The target was a carbohydrate-binding protein from Corallococcus exercitus, with the sequence: MLLLPTLALAADRGAWAPGVAYAVGDIASYGGKGYDCRQAHTSLVGWEPPNVLALWLERTGTPPADTQAPTA

The starting design was an 85-residue minibinder: SSDSDEEEAREYLKQMLDPIEGIIENLEENPESEDEKEYAKLLKKLVKKAKKSKNPKKGTKKLLKLLAVDPKDAKDVFEKIIKLD

Predicted complex (target, then binder):
């Protein structure tokens, strides 16, 4: 069973690619980093996430939610 | 030839304008901050300049420079961009 949540939530779109329509909150990977889409747009060559920070916010340092939180 | 390079730059600029105008519309309708409101205004000015310019490479470069920064930094970058003219 393939679980593909599409209900107004972040979608992991995998590796960034040109010519893809991204919605706000979509996640794309590029250069070993994850990025959150800030503005709905269709990507172009030259619009790699680190080059267009108006459109993409870098997911800094924190692993995905599957990382176990530390306990005191 | 130089005509070939200019035509490629003109085509890329055309490809950028439609998505950028969509981004401007979204920001004008649903800004999340004063920085985003200001960013939309500045980006709109660069689009208007790019449409009037005979130099598609310069227009593309200016648009990409403004896209490259967080909206909170857009005013400073825009002031540097217009000084290049």

All structures and outcomes described here were computed, and none was measured in a laboratory.

The first variant of the binder had glutamine in place of Met16, which rested against target Leu44 and Trp47, and methionine in place of Ile82, which had no stable contact. There was reason to expect much weaker binding than from the starting design, which remained the incumbent, the best design so far. No reliable complex emerged, perhaps because a polar amide suited that hydrophobic patch poorly.

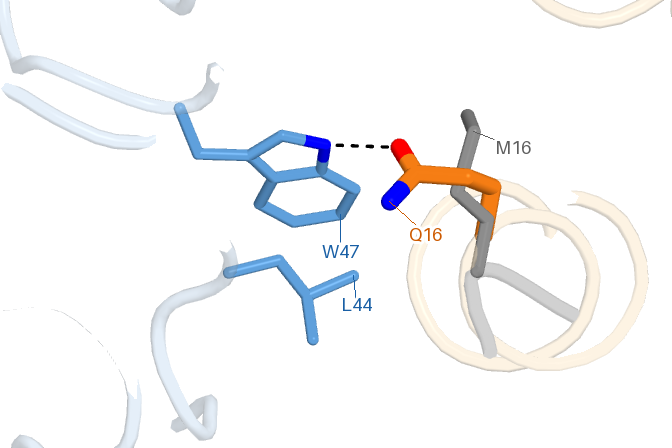
Glutamine in place of Met16 near target Leu44 and Trp47, with the old side chain gray, the new orange and target residues blue. Here and below, any dashes link polar atoms that lie close in one sampled model; the discussion ignores those that don't recur across predictions.

Next came aspartate in place of Glu36, which grazed target Gln39, and isoleucine in place of Leu67, which lay against target Trp47 and Val52. As modeled, the pair appeared to impair binding severely. Ile67 kept leucine's contacts, but binder Met16, Ile23 and Leu27 lost some packing, suggesting a disturbance elsewhere along the interface.

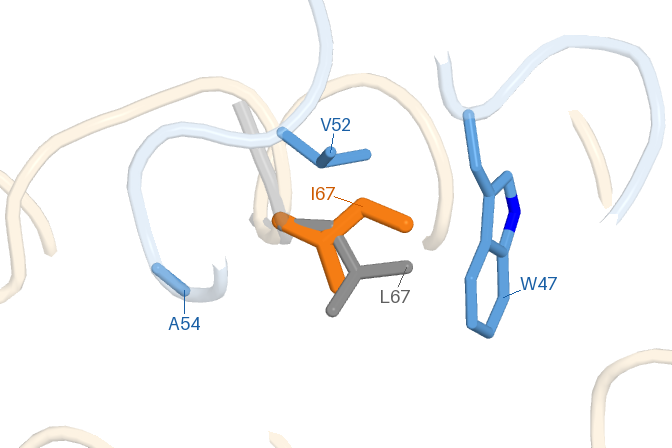
Isoleucine in place of Leu67, with target Trp47, Val52 and Ala54.

Phenylalanine in place of Met16, beside target Leu44 and Trp47, accompanied lysine in place of Tyr39, which contacted target Ala54. Carrying both, the binder formed a predicted interaction far weaker than the incumbent's. It could not be placed reliably; a crowding ring or a charge at a nonpolar contact might have been responsible.

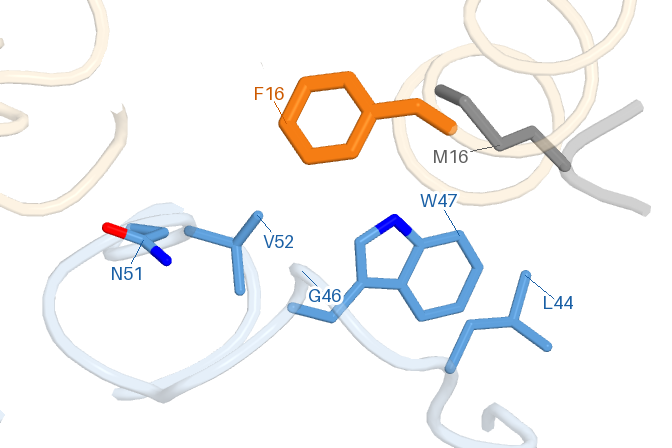
Phenylalanine in place of Met16, with target Leu44, Trp47 and Val52.

Another variant put phenylalanine in place of Tyr39, against target Ala54, and glutamate in place of Asp70, which formed a salt bridge with target Arg38. Introducing these gave tighter predicted binding, and both were carried forward. Phe39 preserved the contact without a hydroxyl, while Glu70 kept the bridge and also lay along the arginine, plausibly through its greater length.

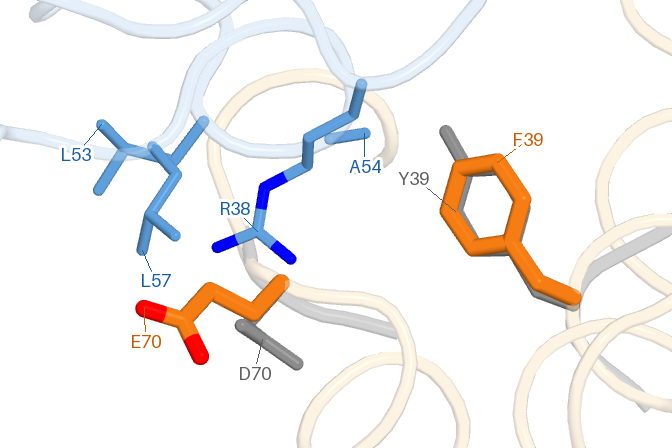
Glutamate in place of Asp70 and phenylalanine in place of Tyr39, with target Arg38 and Ala54.

Alanine in place of Glu11, which lacked a steady partner, was paired with aspartate in place of Glu36, now hydrogen-bonded to target Gln39. With these edits, the modeled hold was essentially unchanged, and the incumbent stood. The shorter Asp36 lost the bond, which therefore seemed to contribute little.

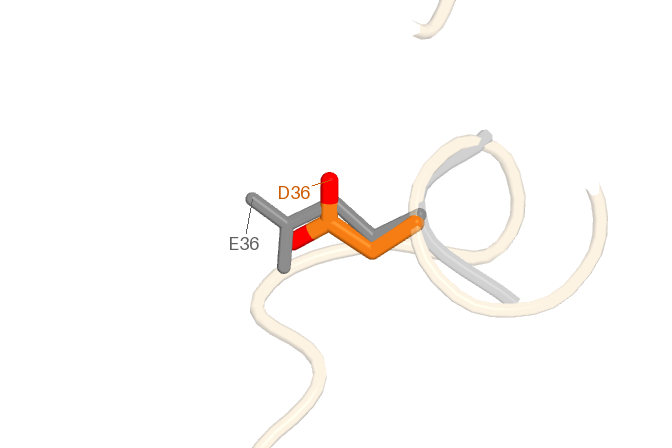
Aspartate in place of Glu36, with the old binder overlaid on the new pose.

Tryptophan in place of Gln15, which brushed target Leu44, came with serine in place of Ala68, which skimmed target Asn51, Val52 and Leu53. Judged against the incumbent, this variant's predicted hold was looser. The same marginal contacts persisted, leaving the decline unexplained.

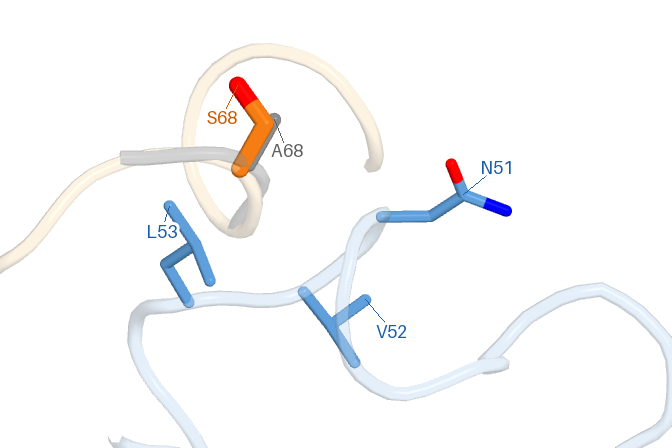
Serine in place of Ala68, with target Asn51, Val52 and Leu53.

Arginine in place of Pro19, which sat against target Trp47, was combined with threonine in place of Glu70, the partner of target Arg38. Much weaker binding was to be expected. Arg19 hydrogen-bonded to the backbone of target Thr42, but the binder shifted, and both the salt bridge and the bond from binder Tyr12 to target Val45 disappeared. These losses probably outweighed the gains.

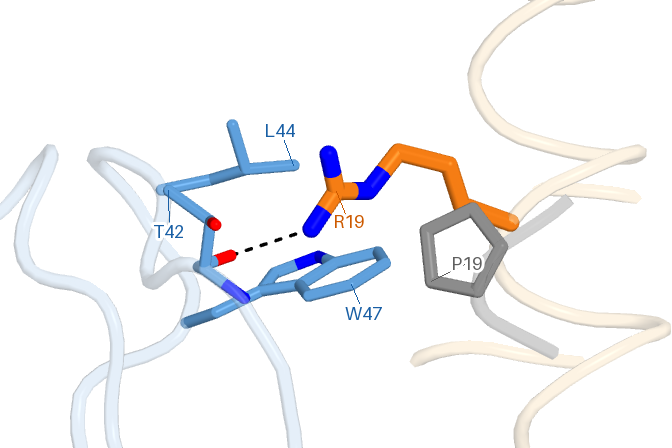
Arginine in place of Pro19 near target Thr42, Leu44 and Trp47, with the old binder overlaid on the new pose.

The next edits were arginine in place of Met16, beside target Leu44 and Trp47, and phenylalanine in place of Ile23, nestled among target Gln39, His41, Trp47 and Leu55. In the model, they appeared to impair binding greatly. No dependable arrangement was found, possibly because a charge was buried or a snug site overfilled.

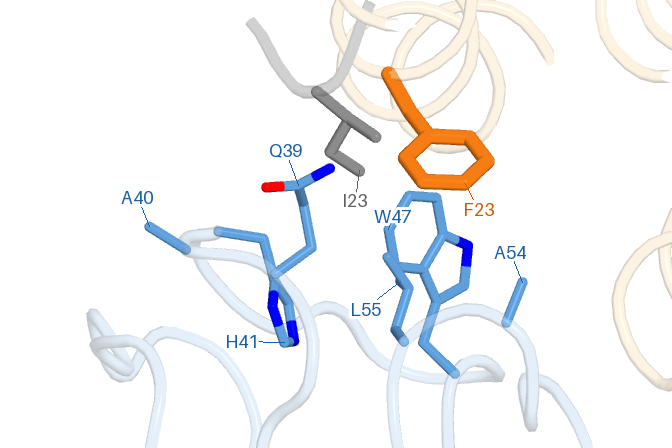
Phenylalanine in place of Ile23, with target Gln39, His41, Trp47 and Leu55.

Tryptophan in place of Gln15, at the edge of target Leu44, returned with valine in place of Pro71, which lightly met target Arg38 and Ala54. The computed interaction was far weaker than the incumbent's. Trp15 settled against target Leu44 and Val45, and Val71 against target Ala54, but binder Glu70 lost its salt bridge, for which the added packing apparently could not compensate.

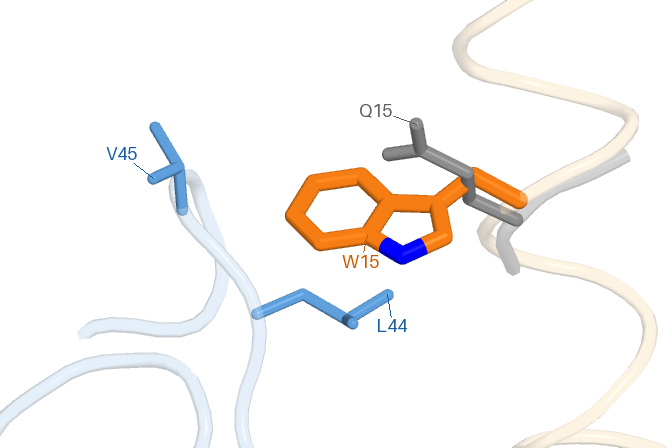
Tryptophan in place of Gln15, with target Leu44 and Val45.

Glutamate in place of Asp5, which had no lasting contact, joined alanine in place of Pro19, against target Trp47. Their introduction produced tighter predicted binding and a new incumbent. Ala19 retained its contact, Glu5 made none, and target Leu44 gained packing from binder Tyr12 while losing that from Met16. Removing proline may have regularized the first helix, although that edit was not tested alone.

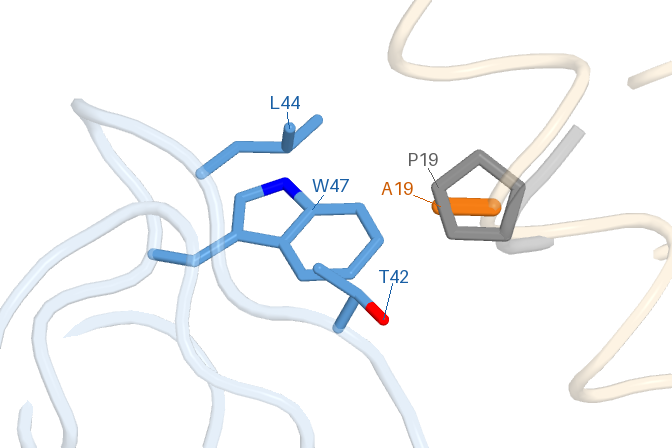
Alanine in place of Pro19, with target Thr42, Leu44 and Trp47.

Glycine in place of Leu67 was tried with lysine in place of Val69. The leucine touched target Trp47 and Val52 and made backbone hydrogen bonds with target Leu53 and Ala54; the valine's backbone also bonded to that alanine. With these edits, the predicted hold loosened sharply. No credible complex formed, perhaps because glycine removed a hydrophobic anchor and made the bonded backbone too flexible.

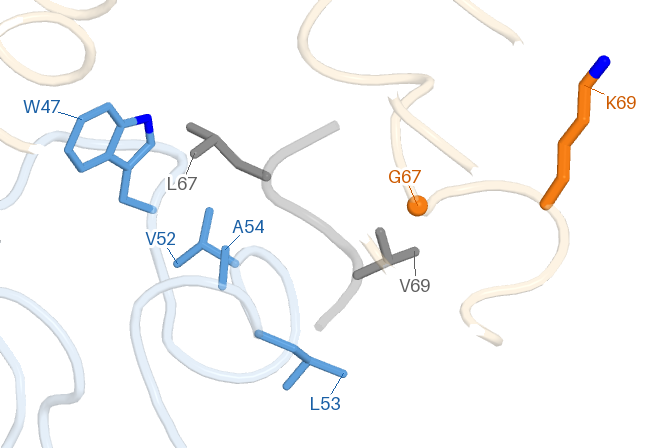
Glycine in place of Leu67 and lysine in place of Val69, overlaid on the earlier pose near target Trp47, Val52, Leu53 and Ala54.

Lysine in place of Leu27, which leaned on target Gln39, accompanied isoleucine in place of Ala68, which skirted target Asn51 to Leu53. Relative to the incumbent, the modeled hold was much looser. Lys27 hydrogen-bonded to the glutamine and Ile68 reached target Ala54, but the binder moved and its Gln15, Glu36 and Phe39 lost contacts. The bulkier isoleucine may have forced this displacement.

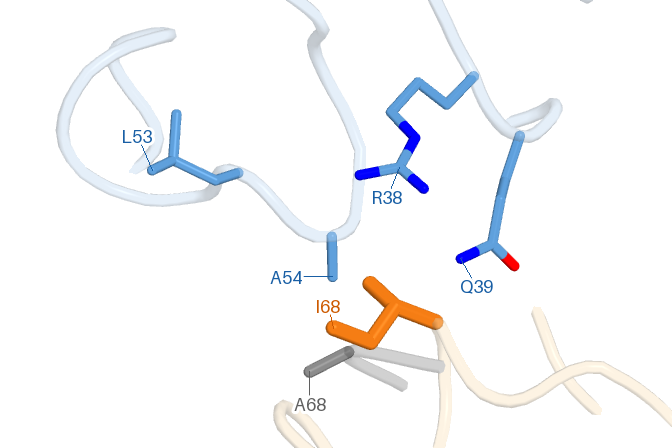
Isoleucine in place of Ala68 near target Leu53 and Ala54, with the old binder overlaid on the new pose.

Leucine in place of Tyr12 was coupled with proline in place of Leu64. The tyrosine covered target Leu44 and Val45 and hydrogen-bonded to the latter's backbone, whereas Leu64 only grazed the region around target Trp47. There was reason to expect far weaker binding. Leu12, lacking both ring and hydroxyl, made no steady contact, and Pro64, still peripheral, may have distorted the third helix.

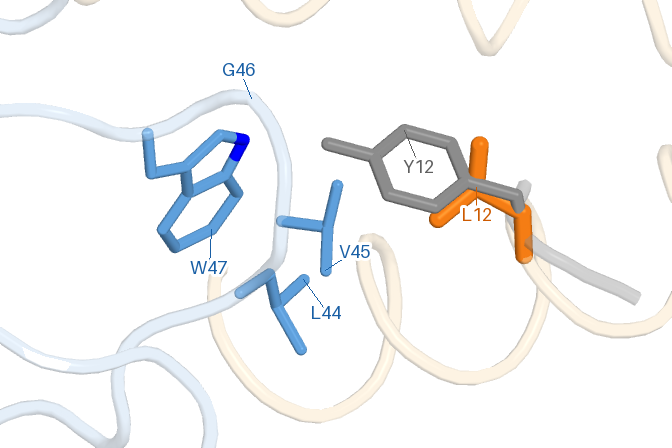
Leucine in place of Tyr12, with target Leu44 and Val45.

Isoleucine in place of Ala68, bordering target Asn51 to Leu53, reappeared with glutamate in place of Pro71, bordering target Arg38 and Ala54. As modeled, this combination impaired binding severely. Ile68 met target Asn51, Glu71 found no partner, and binder Leu67 lost its backbone bonds to the target, again suggesting little room at position 68.

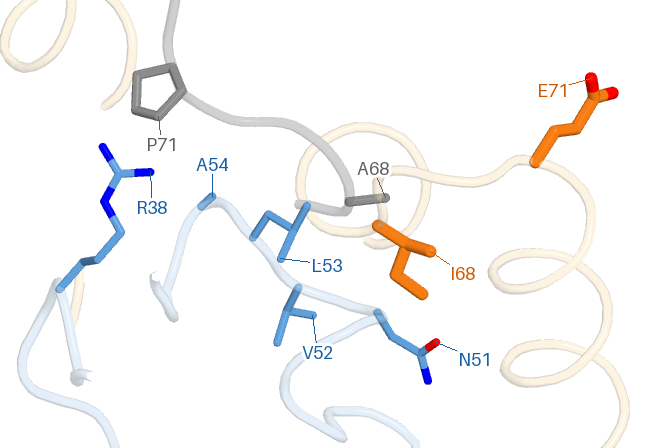
Isoleucine in place of Ala68 and glutamate in place of Pro71, with target Arg38, Asn51, Leu53 and Ala54.

Lysine in place of Glu32, a loop residue without stable contacts, came with leucine in place of Phe39, against target Ala54. Carrying these, the binder formed a stronger predicted interaction and became the incumbent. Lys32 donated a hydrogen bond to the backbone of target Arg38, as a carboxylate could not, and binder Pro71 took over from Glu70 in packing against that arginine. Leu39 scarcely reached the target, so the new bond was a plausible, though unisolated, cause.

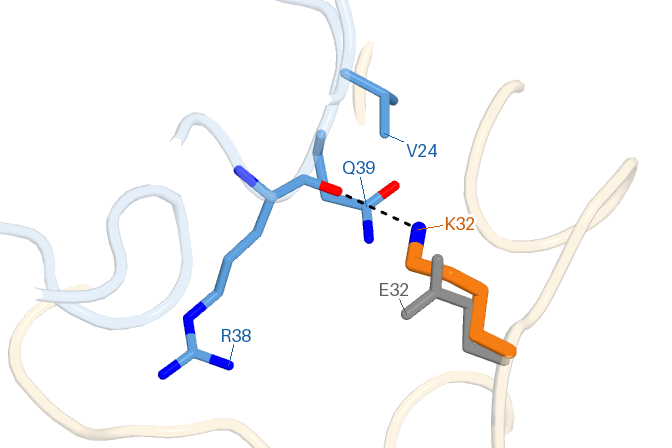
Lysine in place of Glu32, with target Arg38 and Gln39.

Valine in place of Ile23, among target Gln39, His41, Trp47 and Leu55, was joined by aspartate in place of Leu64, on the fringe of target Trp47. Introducing them gave looser predicted binding. The shorter Val23 retained only target Leu55, a loss that a new hydrogen bond from Asp64 to target Trp47 apparently did not offset.

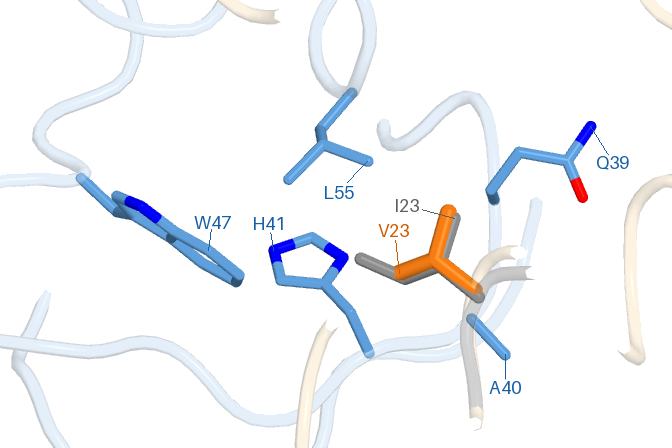
Valine in place of Ile23, with target Gln39, His41, Trp47 and Leu55.

Phenylalanine in place of Leu27, against target Gln39, was paired with threonine in place of Leu67, against target Trp47 and Val52. With both, the computed hold loosened. Phe27 additionally reached target Leu55, and Thr67 kept the backbone bonds but exchanged leucine's packing partners for target Ala54. Reduced hydrophobic cover, or the lost hydrogen bonds of binder Lys32 and Glu36, could explain the decline.

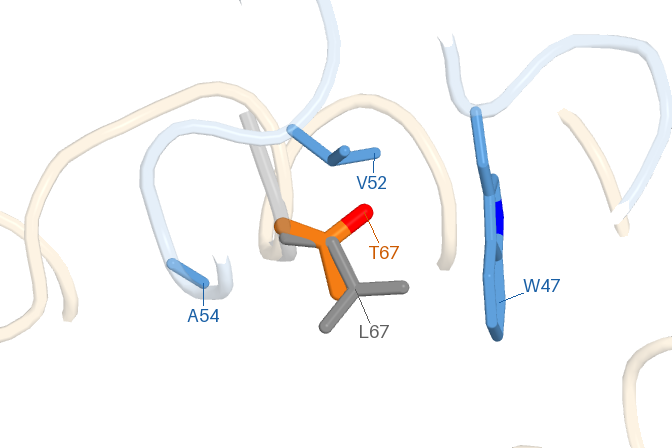
Threonine in place of Leu67, with target Trp47, Val52 and Ala54.

Proline was then put in place of both Met16 and Ala19, each adjoining target Trp47. Judged against the incumbent, the predicted hold was far looser. Pro19 touched target Leu44 and Trp47, but Pro16 disengaged, and binder Leu67 left target Trp47 and Val52. Unable to donate backbone hydrogen bonds, the prolines probably deformed the first helix.

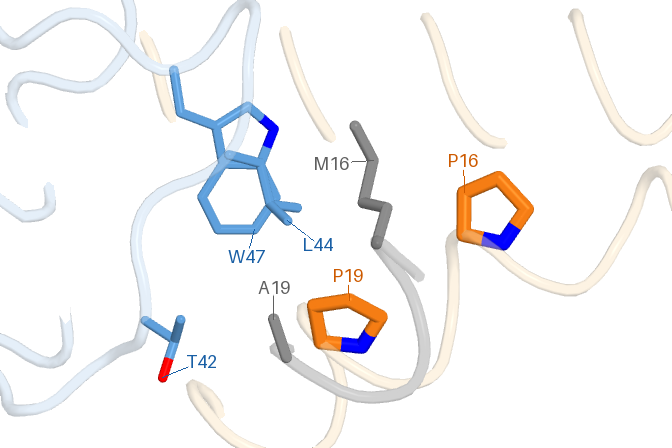
Proline in place of Met16 and Ala19, with target Thr42, Leu44 and Trp47.

The best design overall, predicted to bind far better than the start, carried Glu5, Ala19, Lys32, Leu39 and Glu70: SSDSEEEEAREYLKQMLDAIEGIIENLEENPKSEDEKELAKLLKKLVKKAKKSKNPKKGTKKLLKLLAVEPKDAKDVFEKIIKLD

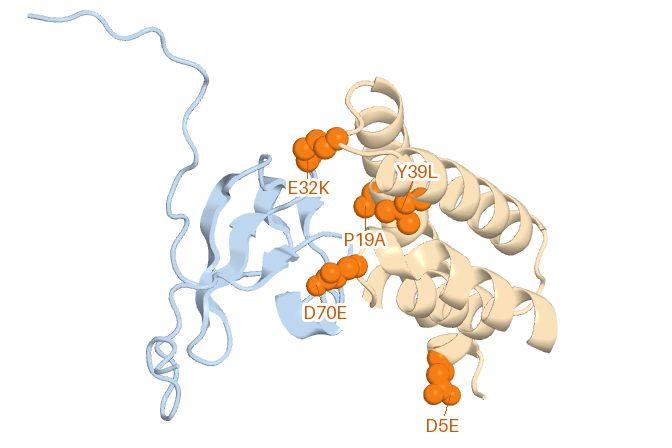
The whole final complex, with the target pale blue, the binder pale orange and side chains differing from the start as orange spheres.

Taken together, the predictions favored an aliphatic surface around target Trp47, supplied by binder Met16, Ala19, Ile20, Ile23 and Leu67. Beside it, they favored a ring and hydroxyl at binder position 12 for target Leu44 and Val45, and backbone pairing of binder Leu67 and Val69 with target Leu53 and Ala54, with alanine retained at binder position 68. Target Arg38 was best served by a long acid at binder position 70 and a hydrogen-bond donor at 32. Because edits came in pairs, individual effects remained inferences, but the predictions disfavored proline within the contacting helices, replacement of binder Met16, resizing at 23, bulk at 15 or 68, and glycine or beta-branched residues at 67.